# Shaping a minibinder for a DUF4825 domain

A tyrosine on one of the target's strands marks this site, which also spans nearby helices and loops. The target is a DUF4825 domain-containing protein from Bacilli, and the binder has 82 residues. All structures and binding effects here are computed; none comes from experiment.

Target sequence: MNLEQYNTDYVGDNSKVSQLAALQDYPEGYTYDHIEIQSDKEPYQLIVFLKVEKASDKVAEELQSNSQSLFDLIGNLEQVAFVDTTSQEEIAHFTRKD

Starting binder: QLAFFESDEDEFEFIRSILEKNGYDVSKYTLEDFVGNKPSSSDLLNRFWSLFGEKQEIARELGFDFNRMSLEERFRLMEALQ

Co-folded model of the target and the binder:
Amino acid sequence: MNLEQYNTDYVGDNSKVSQLAALQDYPEGYTYDHIEIQSDKEPYQLIVFLKVEKASDKVAEELQSNSQSLFDLIGNLEQVAFVDTTSQEEIAHFTRKD
Amino acid sequence: QLAFFESDEDEFEFIRSILEKNGYDVSKYTLEDFVGNKPSSSDLLNRFWSLFGEKQEIARELGFDFNRMSLEERFRLMEALQ
Repeated sequence: MNLEQYNTDYVGDNSKVSQLAALQDYPEGYTYDHIEIQSDKEPYQLIVFLKVEKASDKVAEELQSNSQSLFDLIGNLEQVAFVDTTSQEEIAHFTRKD
Repeated sequence: QLAFFESDEDEFEFIRSILEKNGYDVSKYTLEDFVGNKPSSSDLLNRFWSLFGEKQEIARELGFDFNRMSLEERFRLMEALQ
């Protein structure tokens, strides 16, 4: 799905940001659950909670692609974390490089 | 506002209807709070998208190619899987 028509300049735009995160194609075994937005002060962060049905050693490399999509679509987003909903352990964390 | 809907009201009513039909108590959510982006609207959206993800996984297990479906088709499927 082409998500560029849903882009936003502001991570605090709950409707657009939740839609963009929910519509990502996550790695096999990982299913979107919900987000939390930290936009009180810089660096602005999006936390994406994923249900993990079938863990993969390669998932952090695969999630880099999802993080890049989110950075491209959300103008002031600076950090993305992917967190296992059940364990609350961080799966991967990315910082915008440009 | 999601691009599929023509207005905030249409979006709110769709989301609320889907959650109610799936057993969620939706009585605390109001259009005014949704348009004003109050904390209750973040809760509503989180519940909706979590349910969307559950329905997407069920559809995938049933053999639908969810990734090739338009957003409208996905919402129609979500309604059908209630």

Each variant edits the working design, the best binder so far, and is compared with it.

## 1. Gln1Ala and Arg74Phe

Do Gln1Ala and Arg74Phe leave binding unchanged? No, predicted binding falls. Gln1, at the binder's tip, had a backbone hydrogen bond to target Ser15, while Arg74 in helix 4 rested against target Met1. The variant finds no reliable pose, leaving the cause unclear.

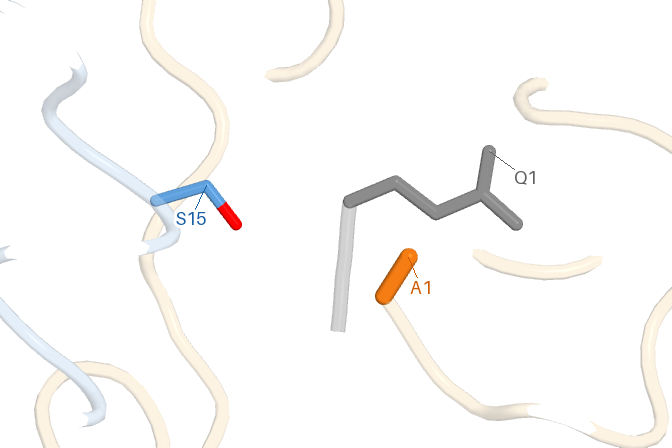
Gln1Ala overlaid on the earlier pose near Ser15, with the old side chain gray, the new one orange and target residues blue. These views use one predicted model apiece and draw its polar contacts as dashes; the text goes by what most predictions agree on, which may be fewer bonds.

## 2. Gln1Arg and Trp49Asn

With Gln1Arg and Trp49Asn, does the binder hold on differently? Yes, its predicted hold weakens. Trp49 in helix 3 hydrogen-bonded to target Ser18 and covered target Gln19, Ala22 and Tyr32. Asparagine probably cannot replace that broad ring, though the pose is uncertain and Gln1Arg may contribute.

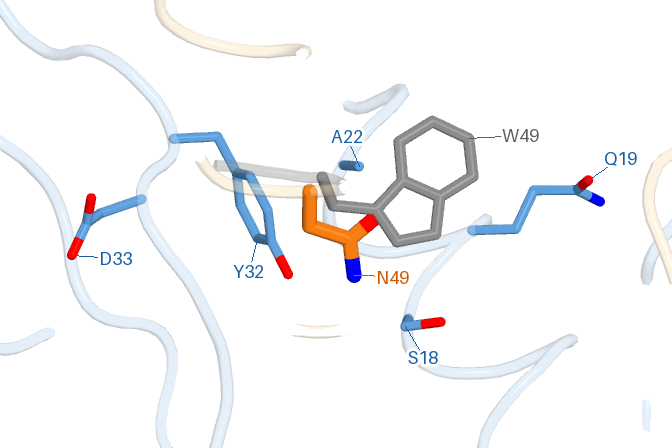
Trp49Asn overlaid on the earlier pose near target Ser18, Gln19, Ala22 and Tyr32.

## 3. Leu2Arg and Leu71Phe

Will the target be bound less tightly after Leu2Arg and Leu71Phe? Yes, according to the prediction. Loop residue Leu2 lay against target Gln19, and Leu71 in helix 4 against target Leu23. Added charge or bulk may fit poorly, but no dependable pose shows how.

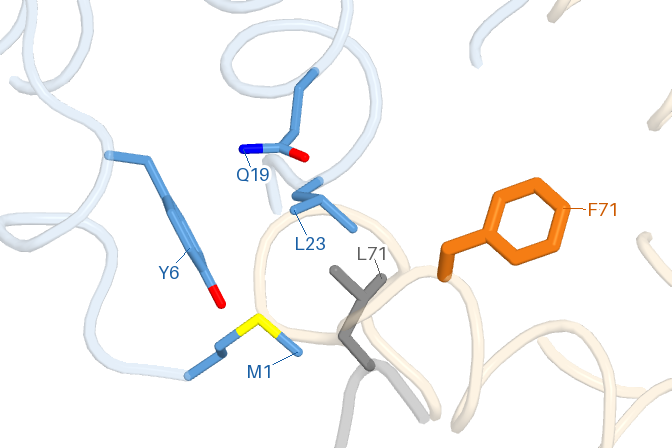
Leu71Phe overlaid on the earlier pose near target Met1, Tyr6, Gln19 and Leu23.

## 4. Lys38Ser and Asn67Arg

Should Lys38Ser and Asn67Arg be avoided? No, predicted binding rises, and both enter the working design. Loop residue Asn67 only grazed the target; the longer, positive arginine forms a salt bridge with target Asp25, a plausible source of the gain. Position 38 makes no lasting contact either way, and binder Ser50 loses its backbone pairing with target Asp33.

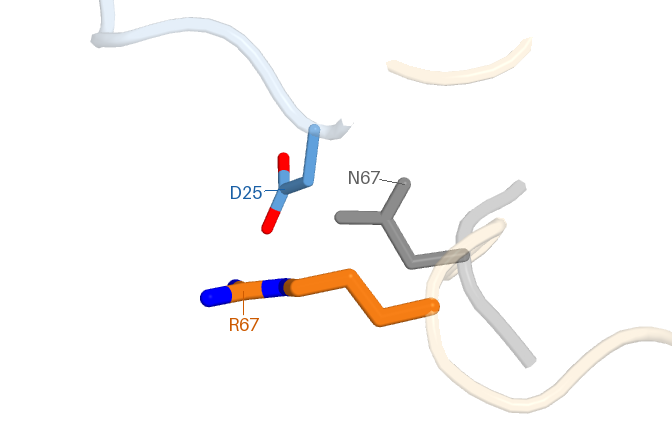
Asn67Arg beside target Asp25.

## 5. Ser42Leu and Arg68Lys

Do Ser42Leu and Arg68Lys leave binding as it was? No, computed binding climbs sharply, and both are kept. In helix 3, Ser42 hydrogen-bonded to target Asn14; leucine instead nestles against Asn14, Ile35 and Ile37. Loop position 68 stays out of steady contact, so covering those greasy isoleucines is the likelier explanation. Binder Asn37 also gains bonds to Asn14, although binder Glu54 loses its salt bridge to target Lys51.

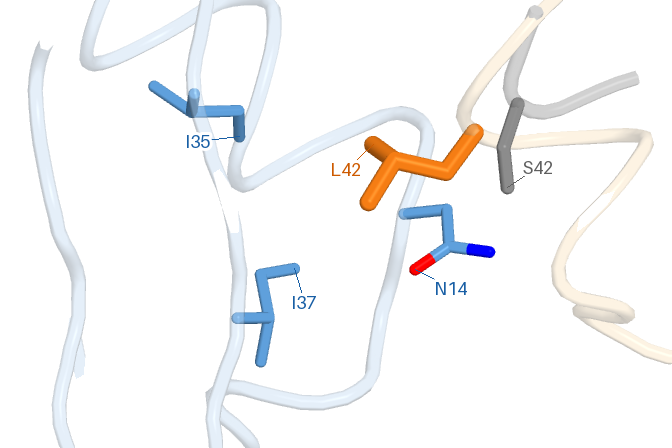
Ser42Leu beside target Asn14, Ile35 and Ile37.

## 6. Glu57Gln and Leu71Val

If we swap in Glu57Gln and Leu71Val, does the grip change? Yes, it is predicted to loosen. The shorter valine still meets target Met1 and Tyr6 but no longer reaches Leu23, while Gln57 in helix 3 only brushes target Thr31. The lost hydrophobic contact may outweigh hydrogen bonds gained elsewhere.

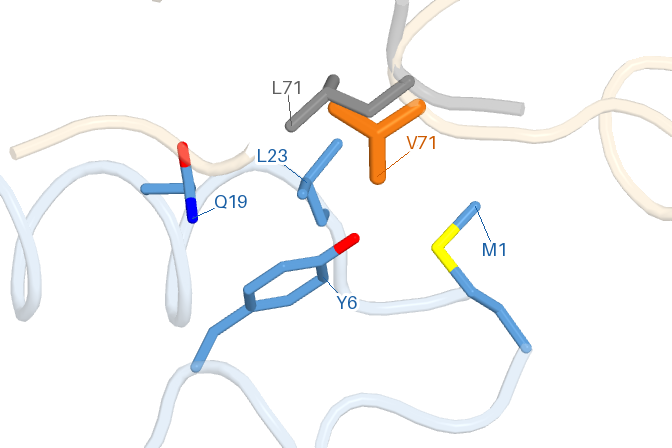
Leu71Val near target Met1, Tyr6, Gln19 and Leu23.

## 7. Leu45Pro and Trp49Tyr

Will Leu45Pro and Trp49Tyr weaken binding? Yes, greatly, in the prediction. Tyrosine preserves the ring's packing but hydrogen-bonds to target Gln19 instead of Ser18. Proline touches target Ser18, abandoning leucine's contacts with Asn14 and Ser15, and may distort helix 3 because it lacks a backbone NH. Either edit could be responsible.

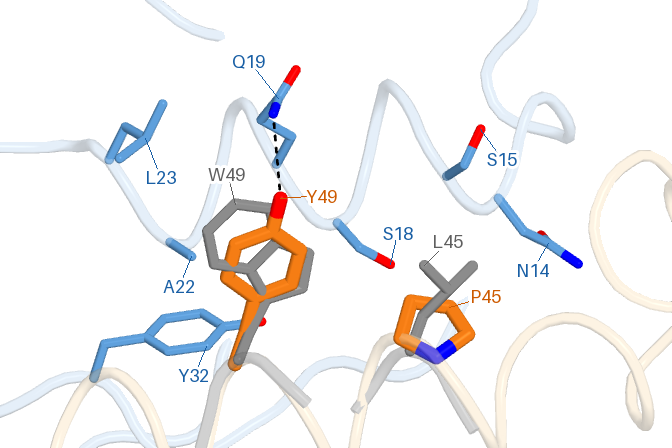
Trp49Tyr and Leu45Pro near target Asn14, Ser15, Ser18, Gln19 and Tyr32.

## 8. Gln1Ser and Asn46Gln

Are Gln1Ser and Asn46Gln best avoided? Yes, predicted binding drops steeply. Position 1 gives up only glancing contacts. In helix 3, Gln46 still leans on target His34 but loses asparagine's hydrogen bond to the backbone of target Ile35, perhaps because it is too long. The pose shifts, breaking bonds to target Asn14 and Ser15.

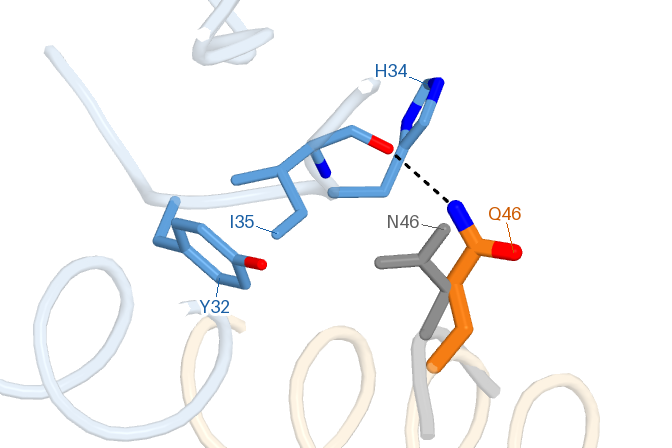
Asn46Gln near target Tyr32, His34 and Ile35.

## 9. Asn46His and Trp49Met

Is binding unchanged by Asn46His and Trp49Met? No, computed binding is much weaker, and no convincing pose emerges. Histidine may miss asparagine's bond to the target's Ile35 backbone, while methionine lacks the ring NH with which tryptophan can bond to target Ser18.

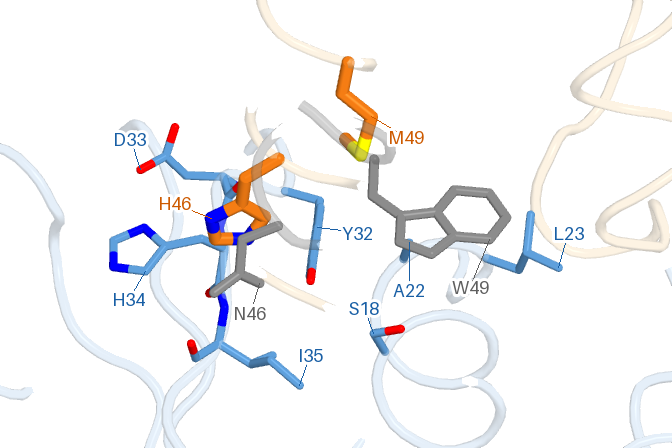
Trp49Met and Asn46His overlaid on the earlier pose near target Ser18, Ala22, His34 and Ile35.

## 10. Leu2Phe and Ala3Met

Does the binder hold differently with Leu2Phe and Ala3Met? Not really; predicted binding is about the same, and neither is kept. Phenylalanine loses leucine's contacts with target Ser15 and Gln19, while methionine rests on target Tyr6 as alanine did. This loose end seems to contribute little.

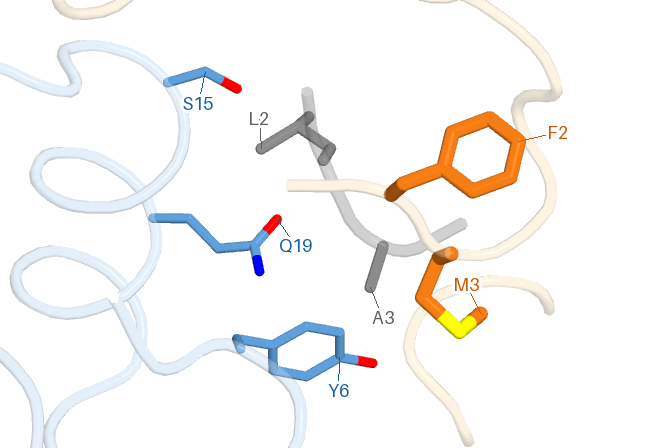
Leu2Phe and Ala3Met near target Tyr6, Ser15 and Gln19.

## 11. Leu2Ser and Gly53Ala

Will the target be held less tightly after Leu2Ser and Gly53Ala? No, the prediction is tighter binding, and both carry forward. Ser2 lets go of the target, but Ala53 in helix 3 touches target Tyr32, where glycine had no steady contact. Binder Trp49 also regains Tyr32. Alanine's methyl group may both fill a gap and steady the helix.

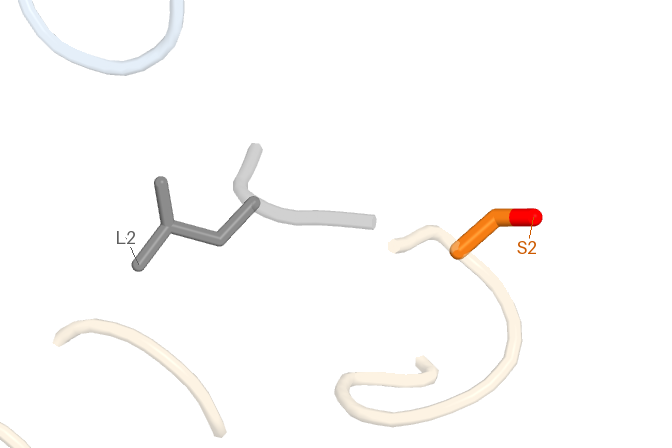
Leu2Ser, with the old binder overlaid on the new pose and no target residue close enough to draw.

## 12. Leu45Arg and Ser50Lys

Should Leu45Arg and Ser50Lys be avoided? Not necessarily; they are predicted to be roughly neutral, so the working design stands. Arg45 keeps leucine's packing and adds a hydrogen bond to target Ser15. Lys50 trades serine's hydrogen bonds with target Asp33 for a salt bridge. Binder Glu11 and Ser41 lose their bonds to the target, perhaps cancelling any gain.

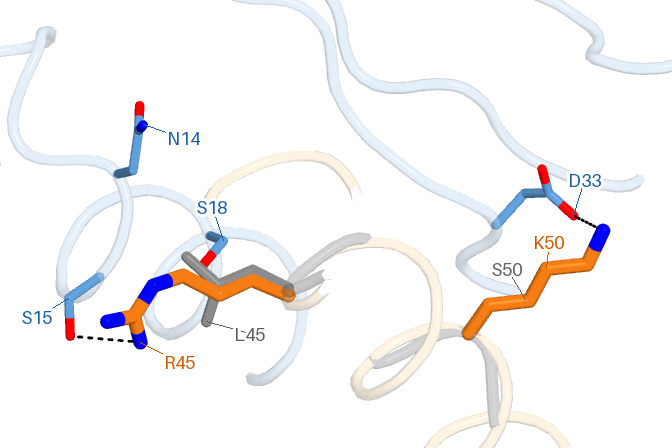
Leu45Arg and Ser50Lys near target Asn14, Ser15, Ser18 and Asp33.

## 13. Asn46Phe and Phe52His

Do Asn46Phe and Phe52His leave binding untouched? No, predicted binding plunges, and the pose is unreliable. A phenylalanine side chain cannot hydrogen-bond to the target's Ile35 backbone. Histidine is probably also a poorer partner for oily target Leu23, which Phe52 in helix 3 covered.

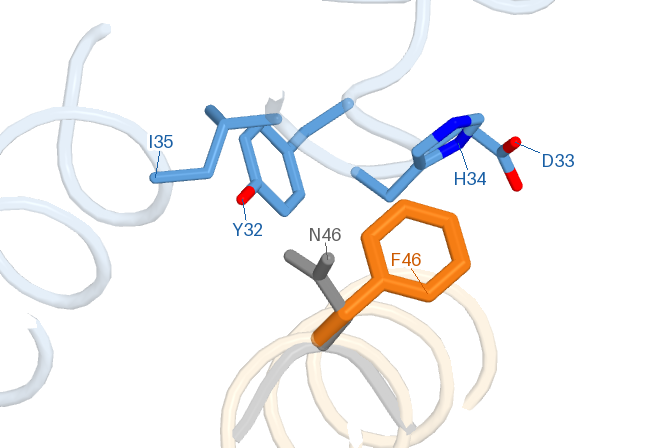
Asn46Phe overlaid on the earlier pose near target Tyr32, Asp33, His34 and Ile35.

## 14. Leu42Tyr and Asn46Glu

With Leu42Tyr and Asn46Glu swapped in, does the hold change? Yes, the modelled hold is far weaker, with no trustworthy pose. Tyrosine may crowd the spot leucine filled by target Ile35 and Ile37, and glutamate lacks asparagine's side-chain hydrogen-bond donor.

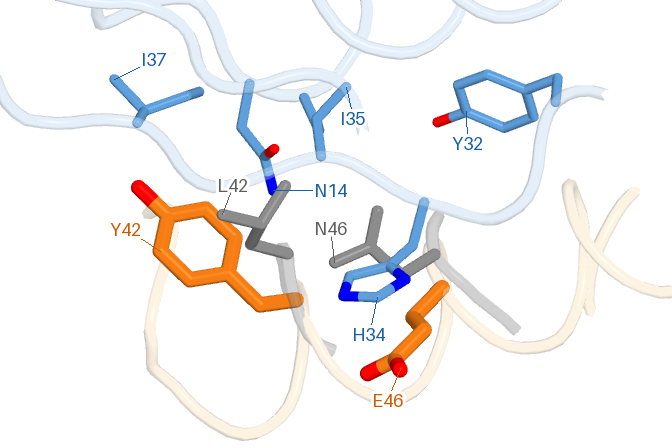
Asn46Glu and Leu42Tyr near target Asn14, His34, Ile35 and Ile37.

## 15. Glu11Lys and Ser38Ala

Will binding be looser after Glu11Lys and Ser38Ala? Yes, it is predicted to be much looser, and no clear pose forms. Glu11 in helix 1 hydrogen-bonded to target Ser15, and lysine cannot serve as an acceptor. Ser38 had come to bond with target Asn14 through its backbone, which alanine retains, so that edit's role is unclear.

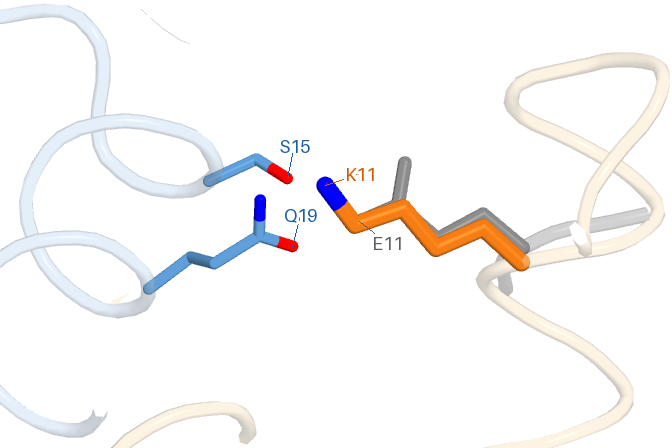
Glu11Lys overlaid on the earlier pose near target Ser15 and Gln19.

## 16. Leu42Ser and Ala53Gly

Should the reversions Leu42Ser and Ala53Gly be avoided? Yes, computed binding falls a long way. Serine regains its hydrogen bond to target Asn14 but uncovers Ile35 and Ile37, while glycine loses target Tyr32. Binder Asn37 and Ser38 also lose bonds to Asn14. Nonpolar packing seems valuable here, though each edit's share is unknown.

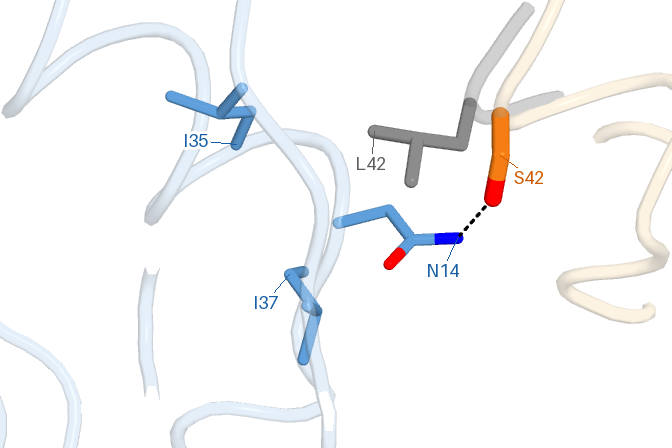
Leu42Ser beside target Asn14, Ile35 and Ile37.

## What this target wants

The best design is variant 11, predicted to bind far better than the start. It carries Leu2Ser, Lys38Ser, Ser42Leu, Gly53Ala, Asn67Arg and Arg68Lys.

Final binder: QSAFFESDEDEFEFIRSILEKNGYDVSKYTLEDFVGNSPSSLDLLNRFWSLFAEKQEIARELGFDFRKMSLEERFRLMEALQ

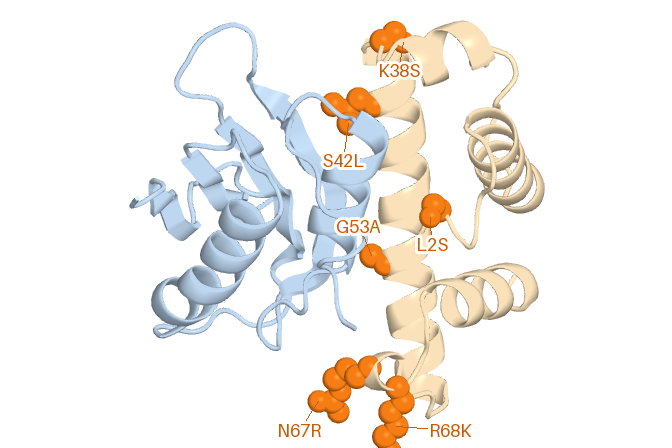
The final complex, with the target pale blue, the binder pale orange and the changed side chains as orange spheres.

Because edits came in pairs, individual preferences are inferences. The predictions favor an interface carried by binder helix 3: a medium-sized hydrophobic Leu42 over target Ile35 and Ile37, a short amide at Asn46 for the Ile35 backbone, and a broad Trp49 ring bonded to target Ser18. Nonpolar Phe52 and Leu71 cover target Leu23, and little Ala53 meets target Tyr32.

Around that core, they favor the acceptor Glu11 for target Ser15, with binder Asn37, Ser38 and Ser41 bonding to target Asn14. Arg67 arrived with a predicted gain, but its salt bridge is not among the final contacts. Binder positions 2, 3 and 50 appear more forgiving.

The predictions argue against replacing Asn46 or Trp49, reversing the charge at 11, putting proline at 45, shortening Leu71, or exchanging Leu42 for serine or tyrosine.